Student: The target is a winged helix-turn-helix transcriptional regulator from Eubacteriales: MTNNLPECPVEIALLMIGEKWKFLILRELIRSHGKALRFSELKSGINNISDKMLSKNLKIMENAGLISRRVFAQVPPKVEYSLTELGTTLTPVLRSLFEWGTMYKQYVENKNEKENENE

The starting binder is this nanobody, numbered sequentially: QVQLVESGGGSVQAGGSLRLSCAASGVTFGLVAEGWFRQAPGKQREFVAAILVSNLATYYADSVKGRFTITRDNAKNTMYLQMDSLKPEDTAVYYCNAYRDINSFELKKYWGQGTQVTVSS

Predicted structure:
């Protein structure tokens, strides 16, 4: 977090979550319903994210106060991630994005019955 | 089991009106967006109108804007399409569809079986 945030609150939000990897990490943590997730669990829920990219985004999000990282002293060490109280306040923001994206998906849809049958 | 059942189709003369209904059953939560699509013989299915369940925001295809109105009664889980100033070009099978969030940001899509609208000149 820098101390020179943009004036526009939307720009502030975009700095925090404005790329798909951070959104997808938040989505996985919300889907866990309060269960902390290991690195491998997060990676398996996010198509095509590299270890380097996941690690980078987790560090940024931890430094921003959105997630917490817990290390258990065992062999091998267990590391888990969960939403902070601040991080959970993003749920309605993600919900709004999800709702708009759903309507847009419906708008661009020109599907026949076959393409939609098994979804 | 989610089911969408359309009703209200039929035949009218050009300039007439019809009101379509789409009742959603087997769903108690998670509907996100609903819409109407239509398919004329030999054409691809095309978008007509959409509505968000949470705030009732709407969007229309240009070809129907100003003539059709989509609404939703959230208490009845029923969506409506009021079709005014109908033209022969509006002749098609009209389908309702719905998107449901089945697990925290995971969409599933449902279609009704369709209702025929015929507009004669």
């Amino acid at each position: 977090m820098t101390n020179n945030l943009p004036e526009c609150p939307v720009e502030i939000a975009l700095l925090m979550i404005g790329e798909k990897w951070k959104f997808l990490i938040l989505r996985e943590l919300i889907r866990s319903h309060g269960k902390a997730l290991r690195f491998s669990e997060l990676k398996s829920g996010i198509n095509n994210i590299s270890d380097k990219m996941l690690s980078k985004n987790l560090k940024i999000m931890e430094n921003a106060g959105l997630i917490s990282r817990r290390v258990f002293a065992q062999v091998p060490p267990k590391v888990e991630y969960s939403l902070t109280e601040l991080g959970t306040t993003l749920t309605p923001v993600l919900r709004s994005l999800f709702e708009w994206g759903t309507m847009y998906k419906q708008y661009v849809e020109n599907k026949n019955e076959k393409e939609n049958e098994n979804e | 089991q989610v089911q969408l059942v359309e009703s209200g189709g039929g035949s009218v003369q050009a300039g007439g009106s019809l009101r379509l209904s789409c009742a959603a059953s087997g769903v108690t939560f998670g509907l996100v967006a609903e819409g109407w699509f239509r398919q004329a013989p030999g054409k691809q299915r095309e978008f007509v109108a959409a509505i968000l369940v949470s705030n009732l925001a709407t969007y229309y295809a240009d070809s129907v804007k100003g003539r059709f109105t989509i609404t939703r009664d959230n208490a009845k889980n029923t969506m409506y399409l009021q079709m005014d100033s109908l033209k022969p070009e509006d002749t098609a099978v009209y389908y309702c569809n719905a998107y449901r969030d089945i697990n925290s940001f995971e969409l599933k899509k449902y279609w009704g079986q369709g209702t025929q609208v015929t507009v004669s000149s």

Tutor: All structures and changes in binding discussed here are computed predictions, not measurements.

Student: What does Ala50Gly with Phe105His do? Binder Ala50 touches target Met103, while Phe105 lies among target Arg27, Ile30, Leu94, Arg95 and Phe98 and has a backbone hydrogen bond to Arg31.

Tutor: It is predicted to impair binding, so the starting design remains our reference. Gly50 leaves Met103, and His105 contacts only Arg27. Histidine is probably too polar for this largely hydrophobic pocket, though either substitution could contribute.

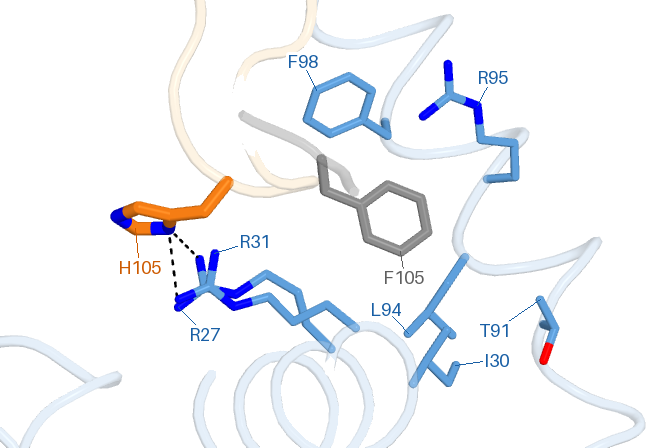
Phe105His is shown near Arg27, Leu94 and Phe98, with the old side chain gray, the new one orange and target residues blue. In every panel, a dashed line is a polar contact in that particular model; the text follows the consensus of the predictions, so the two can differ.

Student: And Ser54Lys with Tyr99Gln? Binder Ser54 hydrogen-bonds to target Glu99. Binder Tyr99 rests against target Thr102, Lys105 and Gln106 and hydrogen-bonds to Glu109.

Tutor: Predicted affinity decreases. Lys54 touches Glu99 without the hydrogen bond, and Gln99 reaches only Thr102. Glutamine probably cannot cover the helix as the aromatic ring does.

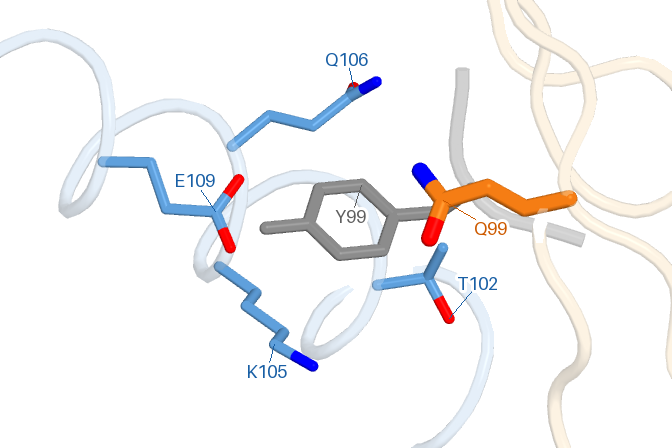
Tyr99Gln is shown with target Thr102, Lys105, Gln106 and Glu109.

Student: What if Tyr99Gln comes with Lys109His instead? Binder Lys109 forms a salt bridge with target Glu109.

Tutor: This variant is also predicted to impair binding. It cannot be placed reliably, so its contacts are unknown. Removing two partners of Glu109 at once is a possible cause.

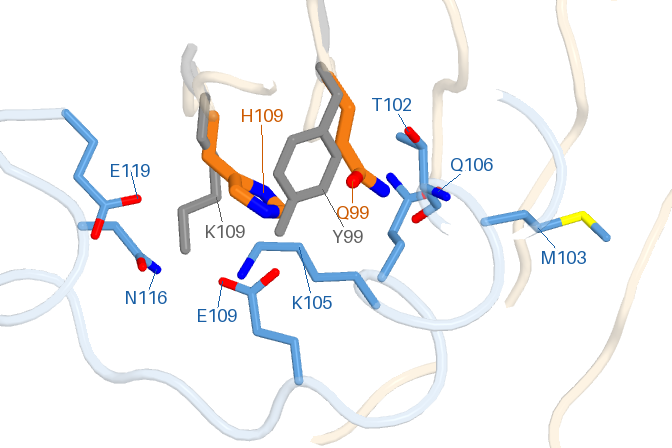
Tyr99Gln and Lys109His are overlaid on the reference pose near target Thr102, Gln106 and Glu109.

Student: How about Asn97Gln with Asn103Arg? Binder Asn97 hydrogen-bonds to target Gln106, and Asn103 only grazes target Arg31.

Tutor: Predicted affinity increases, and this variant becomes the reference. Gln97 keeps the hydrogen bond, while Arg103 lies against Arg31. The added contact may outweigh repulsion between the positive charges, but neither substitution can be credited alone.

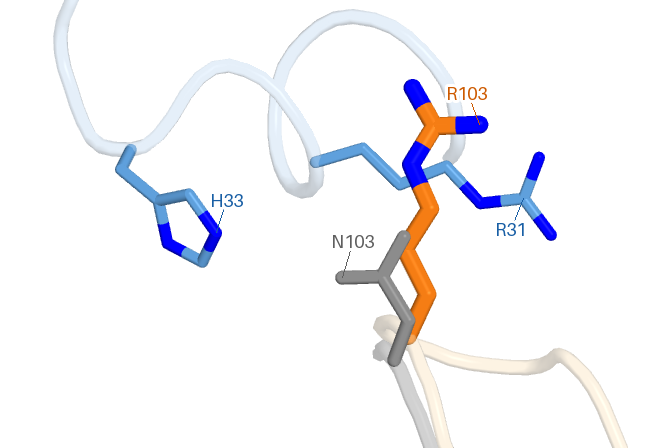
Asn103Arg is shown beside target Arg31 and His33.

Student: What about Leu52Arg with Ser104Glu? Binder Leu52 touches target Glu99 and Met103, and Ser104 meets target Arg31 with a backbone hydrogen bond.

Tutor: The pair is predicted to improve binding and joins the reference. Both positions keep their contacts, while Arg52 adds a salt bridge to Glu99 and Glu104 a hydrogen bond to target His33. Binder Lys108 and Tyr110 also reach target Glu119. The longer, charged side chains plausibly help by finding polar partners.

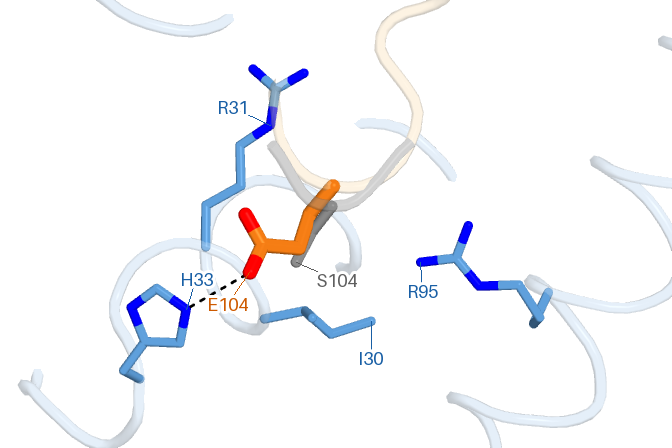
Ser104Glu is shown with target Ile30, Arg31, His33 and Arg95.

Student: And Ala57Phe with Tyr110Phe? Binder Ala57 just brushes target Met103, and Tyr110 has that Glu119 contact.

Tutor: Predicted affinity is about the same, so the reference stays. Phe57 settles against Met103, but Phe110 has no stable contact. The gain and loss may cancel, or both may matter little.

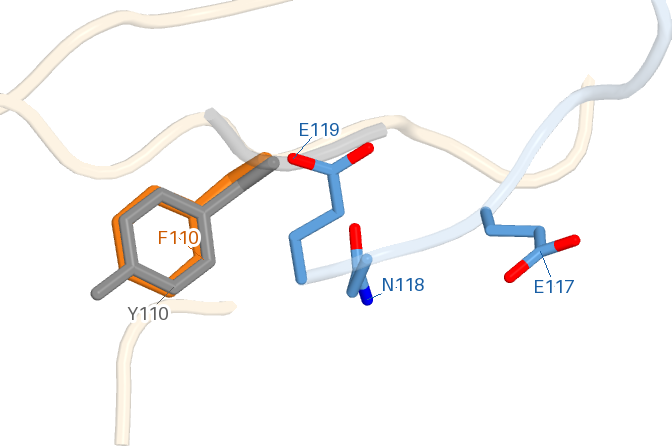
Tyr110Phe is shown near target Glu117, Asn118 and Glu119.

Student: What happens with Arg52Lys and Phe105Trp? Binder Arg52 pairs with target Glu99, and the target pocket around Phe105 now includes Phe23.

Tutor: Predicted affinity decreases. Lys52 keeps the salt bridge, and Trp105 keeps the pocket contacts and adds target Thr91, although binder Tyr110 loses Glu119. The contacts don't readily explain this result; tryptophan may crowd the pocket.

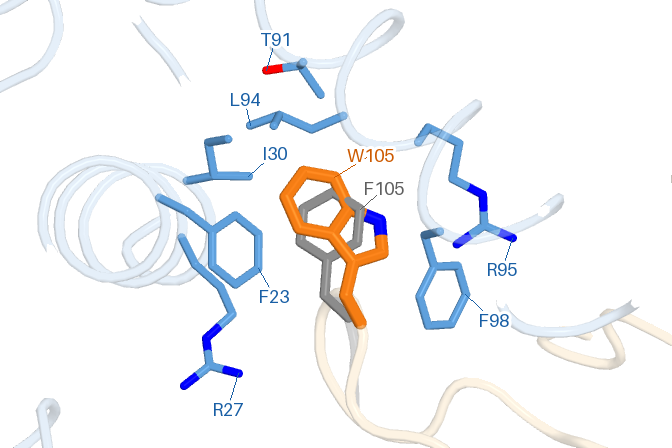
Phe105Trp is shown among target Phe23, Arg27, Thr91, Leu94 and Phe98.

Student: How does Tyr59Lys with Leu107Val fare? Binder Tyr59 lies on target Met103 and Tyr107, and binder Leu107 spans target Phe98, Thr102 and Lys105.

Tutor: It is predicted to impair binding. Lys59 scarcely reaches Met103, Val107 retains only Phe98, and some contacts elsewhere disappear. Valine seems too short for this stretch of helix, and lysine may suit the nonpolar patch poorly.

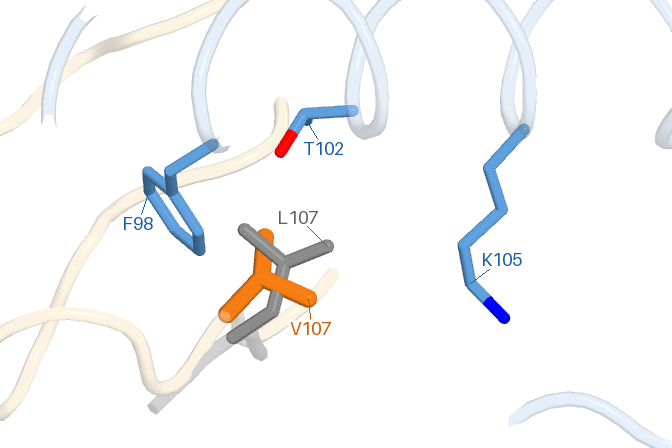
Leu107Val is shown with target Phe98, Thr102 and Lys105.

Student: And Glu34Met with Arg52Leu? Binder Glu34 has a backbone hydrogen bond to target Gln106, while Arg52 contacts target Glu99 and Met103.

Tutor: Here predicted affinity decreases. Met34 loses the hydrogen bond, and Leu52 touches only Met103. Either lost polar interaction could be responsible, and this variant cannot separate them.

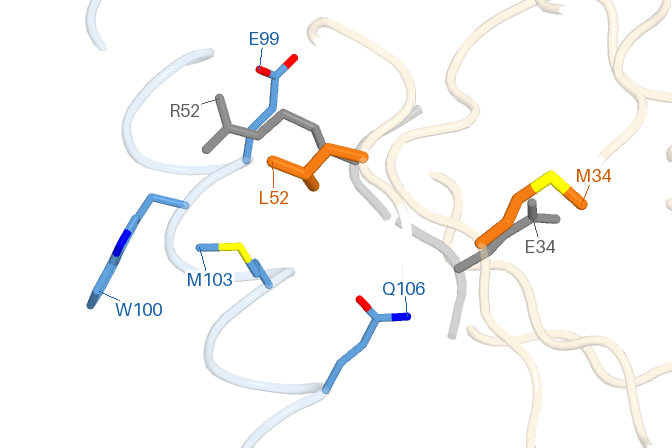
Arg52Leu and Glu34Met are shown near target Glu99, Met103 and Gln106.

Student: What of Glu34Asp with Leu107Ala? These shorten the binder residue bonded to target Gln106 and the one spanning target Phe98, Thr102 and Lys105.

Tutor: Together they are predicted to impair binding. Asp34 hardly meets Gln106, Ala107 keeps only Phe98, and the contacts with target Glu119 vanish. As with valine, reach at binder position 107 seems to matter, and replacing Glu34 may shift the local backbone.

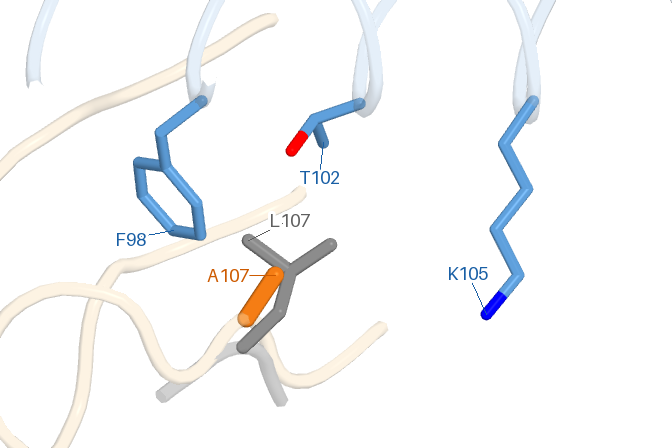
Leu107Ala is shown with target Phe98, Thr102 and Lys105.

Student: How about Ala57Gly with Tyr59Thr? Both original binder residues sit by target Met103, and Tyr59 also touches target Tyr107.

Tutor: Predicted binding is essentially unchanged, and the reference stands. Gly57 still skims Met103, while Thr59 loses it but keeps Tyr107. That suggests position 59 does not need an aromatic ring.

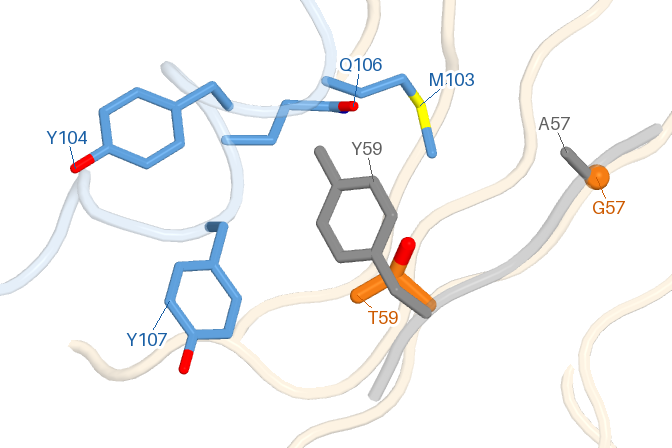
Tyr59Thr and Ala57Gly are shown near target Met103 and Tyr107.

Student: And Asp101Trp with Lys108Arg? Binder Asp101 forms a salt bridge with target Arg95 and touches Phe98, while Lys108 contacts target Glu119.

Tutor: Predicted affinity decreases sharply, and no dependable bound arrangement emerges. Trading a small, charge-paired residue for a bulky ring is a plausible cause, though Lys108Arg may contribute.

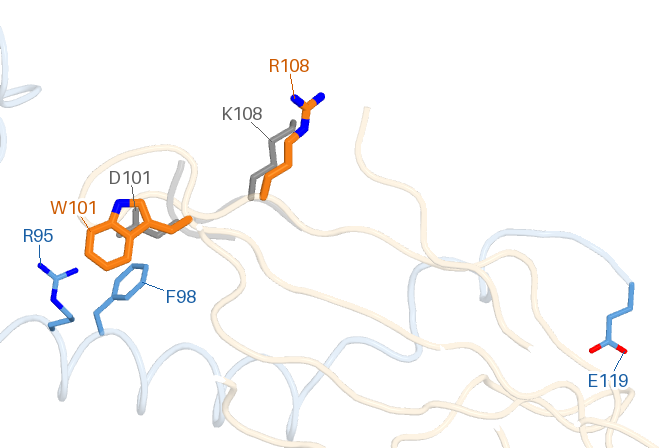
Asp101Trp and Lys108Arg are shown with target Arg95, Phe98 and Glu119.

Student: What does Arg52Leu do alongside Lys109Arg? Binder Arg52 has its salt bridge to target Glu99, and Lys109 now pairs with target Glu109 and Glu113.

Tutor: Predicted affinity holds about level, so neither is kept. Leu52 touches Glu99 and Met103 without a salt bridge. Arg109 pairs with Glu109 and hydrogen-bonds to the backbone of Glu113. Either the Arg52 bridge is dispensable or Arg109 compensates for it.

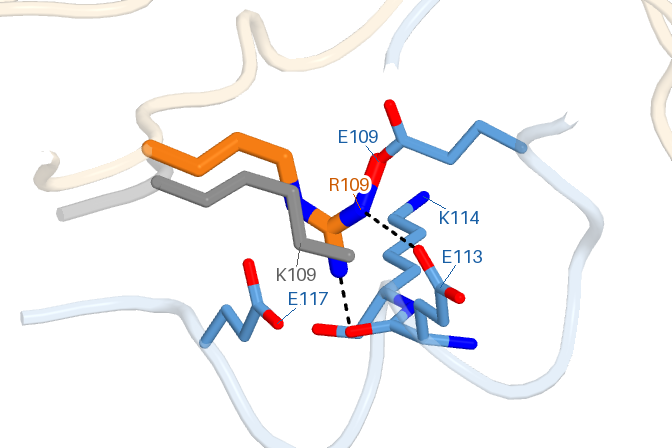
Lys109Arg is shown near target Glu109, Glu113 and Glu117.

Student: And Arg52Gly with Phe105Trp? Binder Arg52 covers target Glu99 and Met103, and Phe105 occupies the pocket by target Leu94 and Phe98.

Tutor: This is predicted to impair binding greatly, and the placement is too uncertain to give contacts. The earlier tryptophan variant, with Lys52, suffers less, which suggests that having a side chain at position 52 matters.

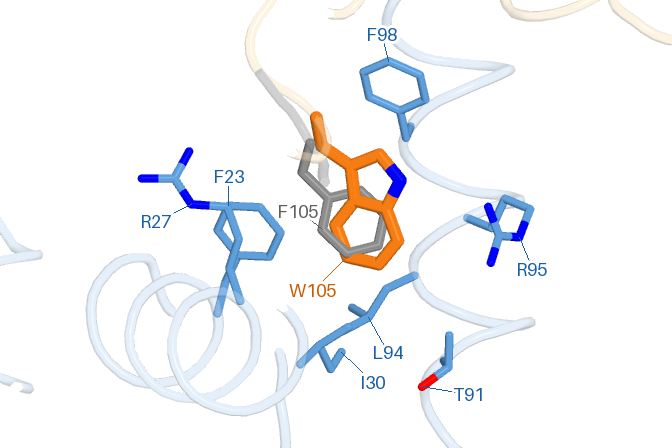
Phe105Trp is shown with target Phe23, Ile30, Leu94 and Phe98.

Student: What about Tyr59Met with Arg103His? Binder Tyr59 touches target Met103 and Tyr107, and binder Arg103 adjoins target Arg31 with a backbone hydrogen bond.

Tutor: There is little change in predicted affinity, and the reference stays. Both new residues preserve those contacts, and the close pair of positive charges is gone. Binder Glu104 trades target His33 for a salt bridge with Arg95. Both substituted positions appear fairly tolerant.

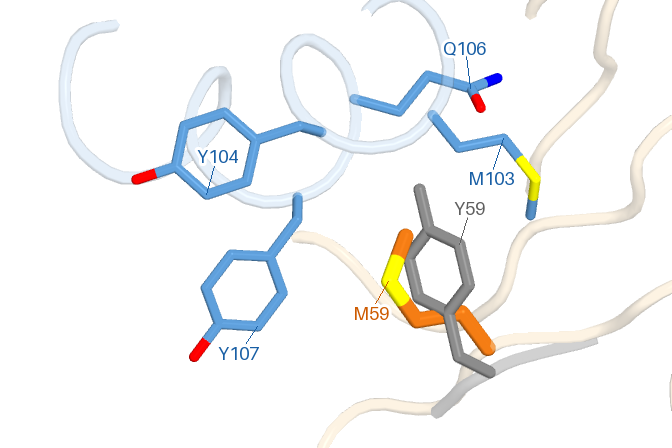
Tyr59Met is shown beside target Met103 and Tyr107.

Student: How does Phe29Ser with Tyr59Leu fare? Binder Phe29 has no persistent target contact, and Tyr59 rests on target Met103 and Tyr107.

Tutor: It is predicted to improve binding and becomes the reference. Ser29 makes no lasting contact either, Leu59 touches only Tyr107, and binder Tyr110 loses target Glu119. These contacts don't explain the gain, which could come from either substitution.

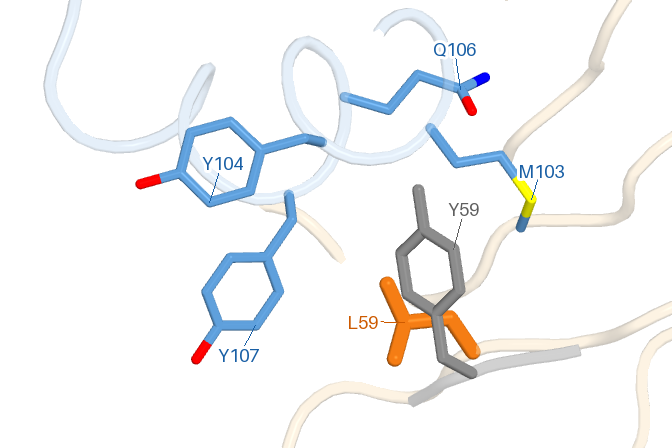
Tyr59Leu is shown beside target Met103 and Tyr107.

Student: And Ile51Phe with Asp101Phe? Binder Ile51 lightly brushes target Met103, and Asp101 pairs with target Arg95 beside Phe98.

Tutor: Predicted affinity decreases steeply. Phe51 remains marginal, and Phe101 touches Arg95 and Phe98 without the salt bridge. Binder Glu104 pairs with Arg95 instead, and hydrogen bonds from binder Arg103 and Glu104 to target Arg31 and His33, respectively, are lost. Both aromatic replacements of Asp101 accompany large losses, suggesting a need for a small acid, although neither occurs alone.

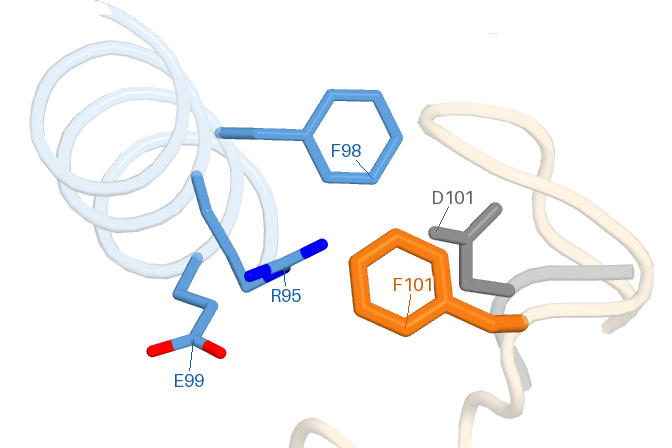
Asp101Phe is shown with target Arg95, Phe98 and Glu99.

Student: Which design comes out best overall?

Tutor: The one carrying Phe29Ser, Leu52Arg, Tyr59Leu, Asn97Gln, Asn103Arg and Ser104Glu, with predicted affinity far above the start: QVQLVESGGGSVQAGGSLRLSCAASGVTSGLVAEGWFRQAPGKQREFVAAIRVSNLATLYADSVKGRFTITRDNAKNTMYLQMDSLKPEDTAVYYCQAYRDIREFELKKYWGQGTQVTVSS

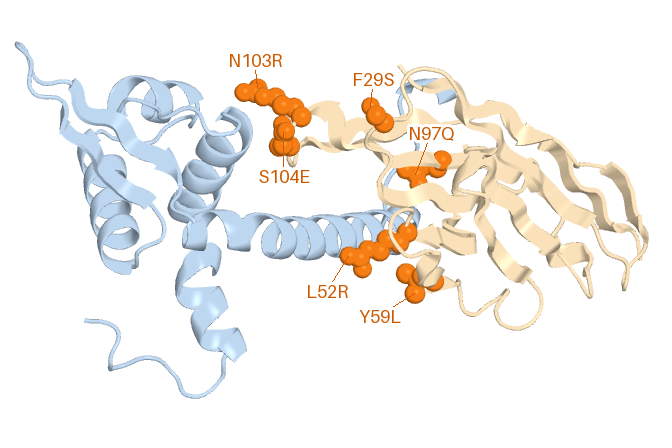
The final complex is shown with the target pale blue, the binder pale orange and side chains that differ from the start as orange spheres.

Student: So what does this target want from a binder?

Tutor: The predictions favor nonpolar coverage of its helices, bordered by matched polar groups. In the confidently modelled final interface, the binder's CDR3 loop supplies much of this. Phe105 fills the pocket by target Phe23, Leu94 and Phe98, while binder Leu107 and Tyr99 cover the helix around target Thr102 and Lys105. A small acid at binder 101 meets target Arg95, a positive side chain at 109 meets target Glu109, and an amide at 97 meets target Gln106. Binder Arg103 and Glu104 engage the region of target Arg31 and His33.

Elsewhere on the binder, the predictions favor keeping Glu34 and Ser54, a sizeable side chain at 52 over target Glu99 and Met103, and an uncharged one at 59 against target Tyr107. They disfavor aromatics at binder 101, histidine or tryptophan at 105, shorter residues at 107, glutamine at 99 and glycine at 52. Because the substitutions come in pairs, each single-position preference remains an inference.